Scientist: The target is a DinB family protein from a Chitinophagales bacterium: MSTCNRIADQFAKLFEGDSWIDVNIISTLSTVSAQQAAKKFLGISNSLWEIVNHMIGWREAILKKVMGENISSPDNNFFETITDTSDKAWQETLKRIMASQHMWMKMLEAMNDDQLDEILQPDNQTKYHLIEGILQHDAYHLGQIVLLKKLHE

The starting design is a 70-residue minibinder: SKIKLFFLKMAINIIRAWKEDVEELIKKLEKDDSPEAKALRAKLKKFLEELDEMEERKEELKEEEEEEAQ

Predicted structure:
Amino acid sequence: MSTCNRIADQFAKLFEGDSWIDVNIISTLSTVSAQQAAKKFLGISNSLWEIVNHMIGWREAILKKVMGENISSPDNNFFETITDTSDKAWQETLKRIMASQHMWMKMLEAMNDDQLDEILQPDNQTKYHLIEGILQHDAYHLGQIVLLKKLHE
Amino acid sequence: SKIKLFFLKMAINIIRAWKEDVEELIKKLEKDDSPEAKALRAKLKKFLEELDEMEERKEELKEEEEEEAQ
Repeated sequence: MSTCNRIADQFAKLFEGDSWIDVNIISTLSTVSAQQAAKKFLGISNSLWEIVNHMIGWREAILKKVMGENISSPDNNFFETITDTSDKAWQETLKRIMASQHMWMKMLEAMNDDQLDEILQPDNQTKYHLIEGILQHDAYHLGQIVLLKKLHE
Repeated sequence: SKIKLFFLKMAINIIRAWKEDVEELIKKLEKDDSPEAKALRAKLKKFLEELDEMEERKEELKEEEEEEAQ
């Protein structure tokens, strides 16, 4: 099995499978209502929904960068203000993270292992480093989502 | 394999980062005597215990994987 396919397997496991950190993105988010996602708790800067937006923003940005586009982060670091807290808006957010996952899986499955060592400018980082970074970023923020979900219980 | 061991090490580092965040939240709220803050601290402490157990399990798996790689 190629290194790219092994990485793709870990992306899939973290998103919807038996991940190395014992939780996954879809099973966690599937039980969250729009109202729960929008809730802000005492002492915690971001809602669950804002964290999901942040994850989507970085997933989309780094995917484009790995595919050859120049990308800079916005001033709000993808923590977009939630103005529409309807069930429909939450379902659109969930569709967006699902779409990002399909695009990531397609890219990883089409990638050759030789491409992992390609250095991207201006970061001067390998594609492997950027891809690993998104996996770690997702896993880290998944823990924040799990915490926020438990605070509703 | 080396890839399995890599992900076990990553899991431990992530769990430790989560624990640090939870500990910081508990500390941030430690002087707030409101019922909301007290309830929140209790939930945070319970979650911290769960993270401790999760970390311990990952450390055990990592040690087993290191022995198999020897």

Where do they meet?

Colleague: Two binder helices cover a site running from the target's W20–D22 loop, across helical Y140, G143, L147 and L151, to its L42–I44 loop. All the structures and effects here are computational predictions assessed at the interface, rather than measurements.

Scientist: With that design as the baseline, what does E36R do? The binder's glutamate rests against target L42.

Colleague: It is predicted to be deleterious. Arginine only grazes L42, suggesting a poorer fit beside that loop.

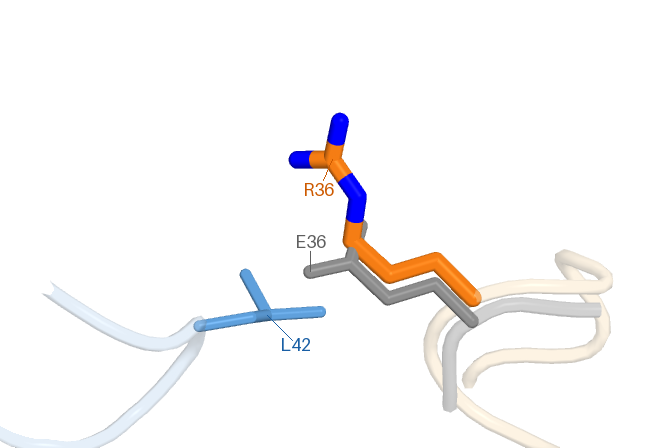
E36R beside target L42, with the old side chain gray, the new one orange and the target blue. Throughout, dashed lines are the polar contacts of just the one model drawn; a bond that most other predictions lack is treated as absent in the text.

Scientist: What about A11V+K28W+D32F+M54Q? Binder A11 touches target W20, K28 hydrogen-bonds to target G43's backbone, D32 skims target L42, and M54 lies against target I21 and D22.

Colleague: That gives a large predicted loss. The mutant has no reliable placement on the target, and no single replacement can be blamed.

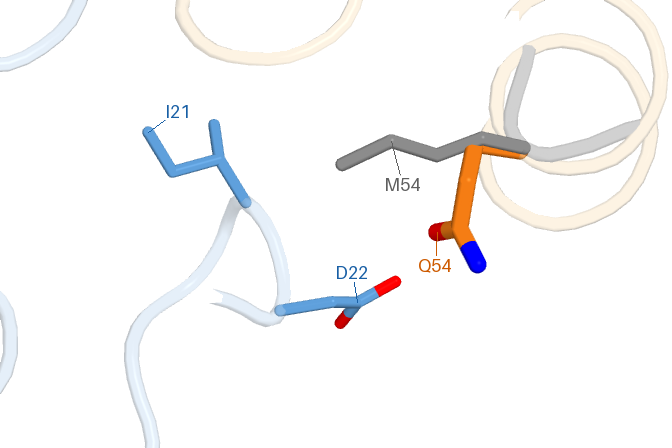
M54Q near target I21 and D22, with the mutant laid onto the earlier design's pose.

Scientist: And K58L? The lysine hydrogen-bonds to target W20's backbone and forms a salt bridge with target D22.

Colleague: The modelled interaction gets much weaker, and the docking becomes uncertain. Leucine can make neither bond, so this end of the binder probably needs a polar link to that loop.

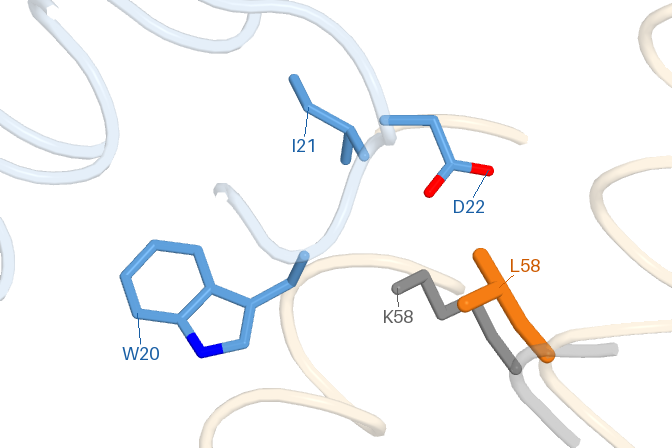
K58L beside target W20, I21 and D22.

Scientist: How does A11D fare, where alanine sits against target W20?

Colleague: It is computed to be strongly unfavorable. No dependable arrangement emerges, plausibly because a larger, charged group must shed water to fit against the tryptophan.

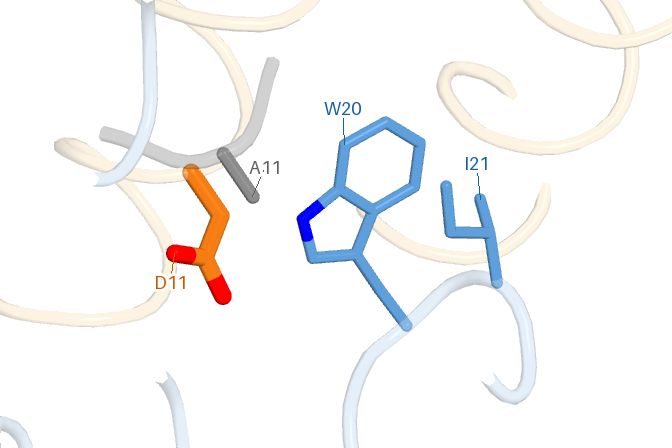
A11D with target W20 and I21.

Scientist: Consider F6W+W18F+K28V+E36I. Binder F6 brushes target Y128 and E132, while W18 contacts target I21, Y140 and G143 and hydrogen-bonds to Y140's backbone. K28 and E36 meet target G43 and L42.

Colleague: The predicted loss is large, with no trustworthy pose. Phenylalanine lacks tryptophan's hydrogen-bond donor, which may contribute, but its effect is not isolated.

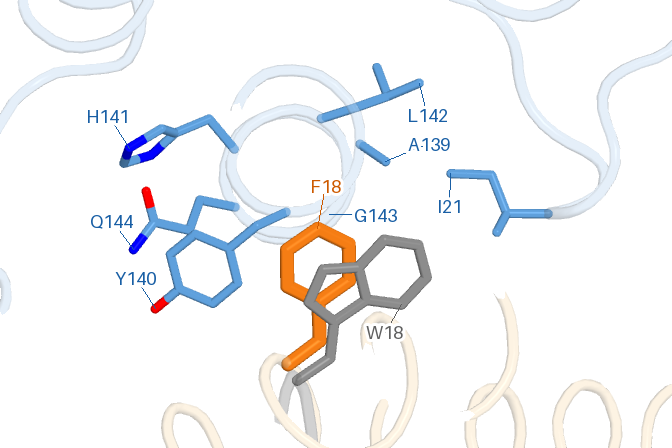
W18F laid onto the earlier design's pose, among target I21 and A139 through Q144.

Scientist: What happens with F47I? That ring lies across target V146, L147 and K150.

Colleague: It is predicted to be neutral, so the baseline stays. Isoleucine retains L147 and K150 but loses V146. Binder V22 takes over from L44 in touching target L147, perhaps compensating, while binder R57 loses its salt bridge to target D22.

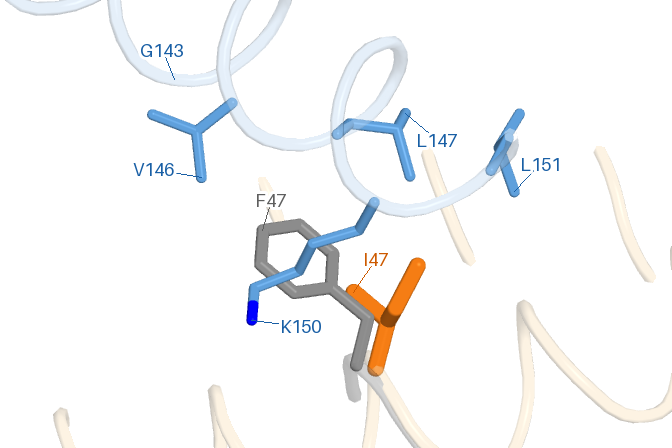
F47I among target G143, V146, L147, K150 and L151.

Scientist: And I3L+K28W+D32E+E36L? Binder I3 touches target R6, and the other three sit by target L42 and G43.

Colleague: The modelled interaction weakens. L3 and W28 still touch target R6 and G43, but the hydrogen bond to G43 disappears, and binder positions 29, 32, 36 and 40 all lose target L42. Uncovering that leucine is a likely cost.

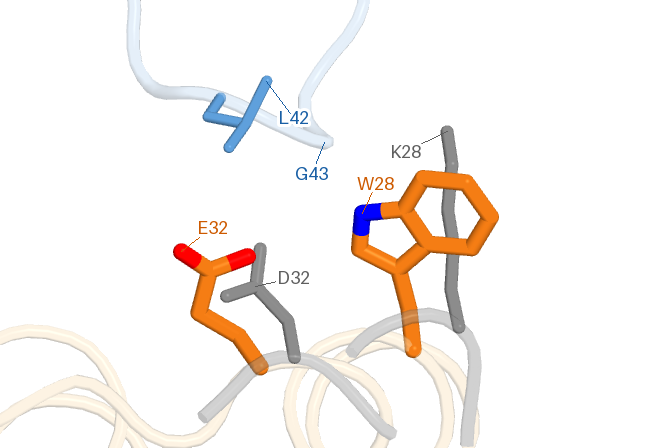
K28W and D32E beside target L42 and G43.

Scientist: Take F7L+K28E+L29E+K43Q. Binder F7 contacts target Q10, W20 and L135, K28 and L29 meet target G43 and L42, and K43 hydrogen-bonds to the target backbone at L151 and E153.

Colleague: This is predicted to be highly deleterious, and the binder cannot be placed with confidence. Changing nonpolar contacts and backbone bonds together may remove too much support.

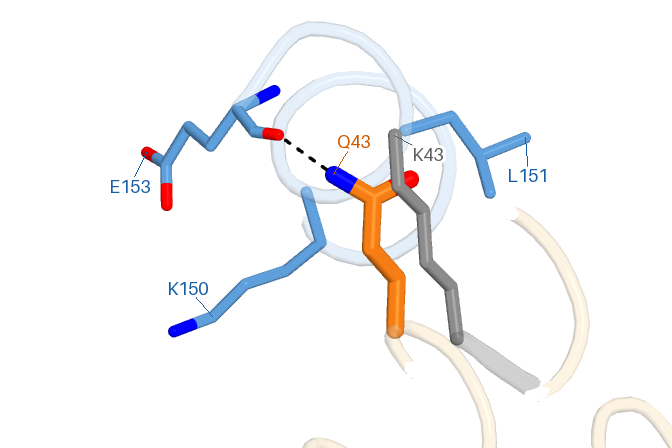
K43Q near target K150, L151 and E153.

Scientist: What does I3Y do, at the isoleucine touching target R6?

Colleague: It brings a predicted gain and becomes the baseline. Tyrosine still contacts R6, while binder F7 loses target L135. An aromatic ring can suit arginine's flat charged group, though the contacts alone don't explain the gain.

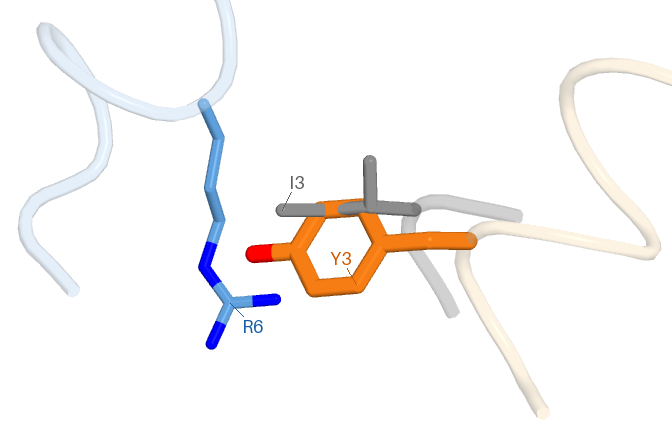
I3Y beside target R6.

Scientist: On that baseline, how about E36D, shortening the glutamate against target L42?

Colleague: That is computed to be unfavorable. Aspartate makes no consistent target contact, although binder F7 regains target L135. Together with E36R, this suggests glutamate has a suitable reach and shape for L42.

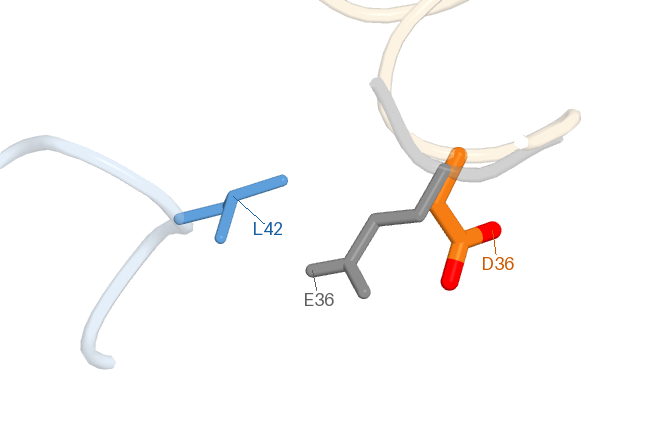
E36D beside target L42.

Scientist: And K28T+K43N+M54H+K58V? The lysines bond to the target backbone at G43, L151, E153 and W20, and the methionine covers target I21 and D22.

Colleague: The modelled interaction is far weaker, with no clear docking. Shortening all three lysines probably removes anchors along the site, though their individual shares are unknown.

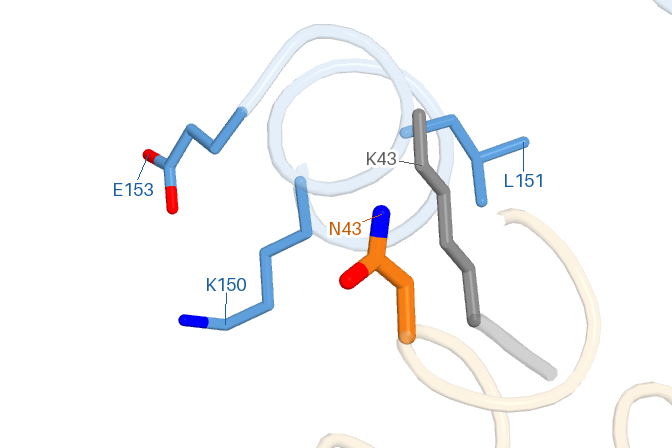
K43N with target K150, L151 and E153.

Scientist: What about F7L+L25I+M54K+K58L? Binder F7 touches target Q10 and W20, L25 touches target I44, and M54 and K58 hold the target's W20–D22 loop.

Colleague: Essentially no change is predicted, and the mutant is not carried forward. L7 keeps only target Q10, I25 keeps target I44, and L58 disengages. However, K54 forms a salt bridge with target D22 and bonds to target I21's backbone. Since K58L alone is a large predicted loss, the new lysine plausibly substitutes for the old.

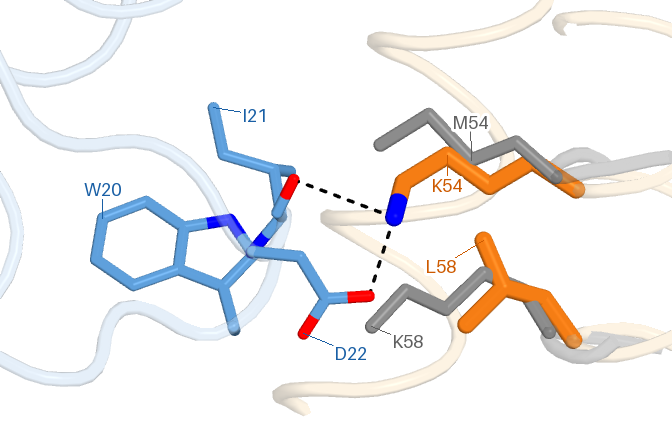
M54K and K58L beside target W20, I21 and D22.

Scientist: How does Y3R+K4S+M10E+L29T compare? Binder Y3, M10 and L29 touch target R6, Q136 and L42 respectively, while K4 has no regular partner.

Colleague: It comes out as a predicted loss. R3, S4 and T29 make no lasting contacts, E10 just brushes target W20, and binder L40 also loses target L42. Reduced nonpolar packing may be responsible, possibly with repulsion between R3 and target R6.

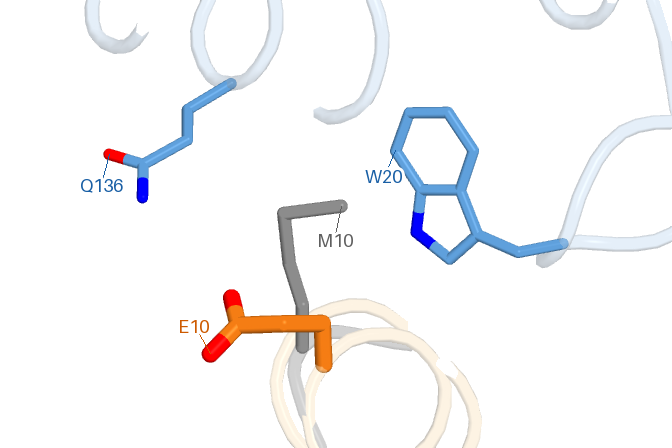
M10E near target W20 and Q136.

Scientist: And F47V, at the ring covering target V146, L147 and K150?

Colleague: Valine is predicted to be deleterious. It keeps L147 and K150, just as the neutral isoleucine does, so its partners don't explain the difference. It may simply fill too little space.

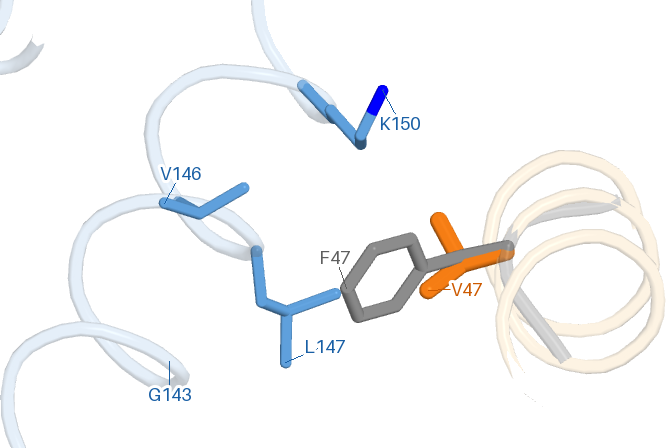
F47V among target G143, V146, L147 and K150.

Scientist: Consider Y3E+M10Q+D21F+V22T. Binder Y3 and M10 contact target R6 and Q136, D21 touches and hydrogen-bonds to target Y140, and V22 grazes target L147.

Colleague: This is computed to be favorable and becomes the baseline. F21 gives up the hydrogen bond but spreads over target Y140, G143, Q144 and L147, and binder W18 adds a bond to target A139's backbone. Binder E3 loses target R6, and binder Q10 and T22 make only marginal contact. The ring covering that largely nonpolar helix face is a plausible explanation, but no mutant isolates it.

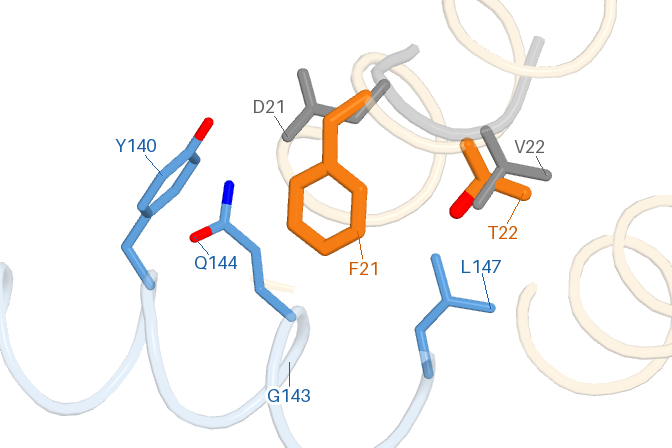
D21F and V22T beside target Y140, G143, Q144 and L147.

Scientist: From there, what does Q10E+S34N+E36R+F47H do? Binder Q10 skims target W20 and Q136, S34 skims target L42, E36 rests on L42, and F47 covers target V146, L147 and K150.

Colleague: The modelled interaction gets weaker. E10 and N34 remain peripheral, and R36 loses target L42. H47 keeps target L147 and K150, adding a hydrogen bond to K150, but loses V146. That bond apparently cannot offset the reduced packing.

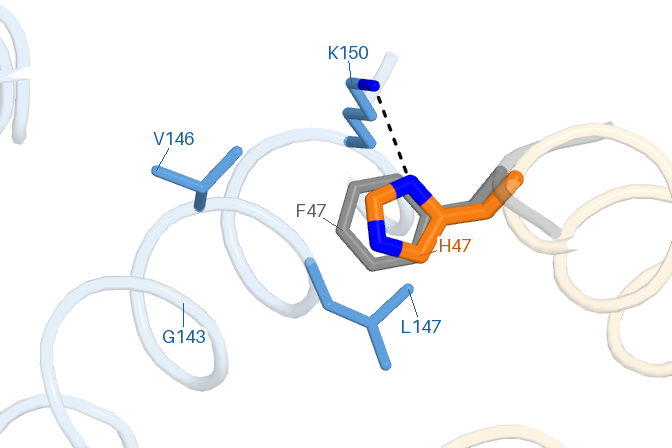
F47H among target G143, V146, L147 and K150.

Scientist: Which design is best overall?

Colleague: The one carrying I3E+M10Q+D21F+V22T relative to the start, a large predicted gain with a confidently modelled interface: SKEKLFFLKQAINIIRAWKEFTEELIKKLEKDDSPEAKALRAKLKKFLEELDEMEERKEELKEEEEEEAQ

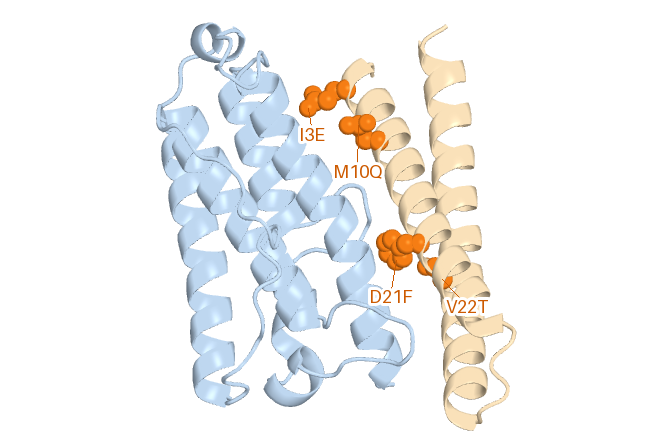
The final complex, with the target pale blue, the binder pale orange and side chains that differ from the start as orange spheres.

Scientist: So what does this target want from a binder?

Colleague: The predictions favor an aromatic center, with binder W18, F21 and F47 covering the target helix from Y140 to K150. Isoleucine is tolerated at binder position 47. Target W20 is met by binder F7 and a small A11, and the target's L42–I44 loop by binder L25, L29, L40 and E36.

At the edges, they favor lysines: binder K43 reaching the target backbone, and K58, or possibly K54, pairing with target D22. They argue against leaving D22 without a lysine, uncovering target L42, or giving the binder aspartate at 11, valine at 47, or arginine or aspartate at 36.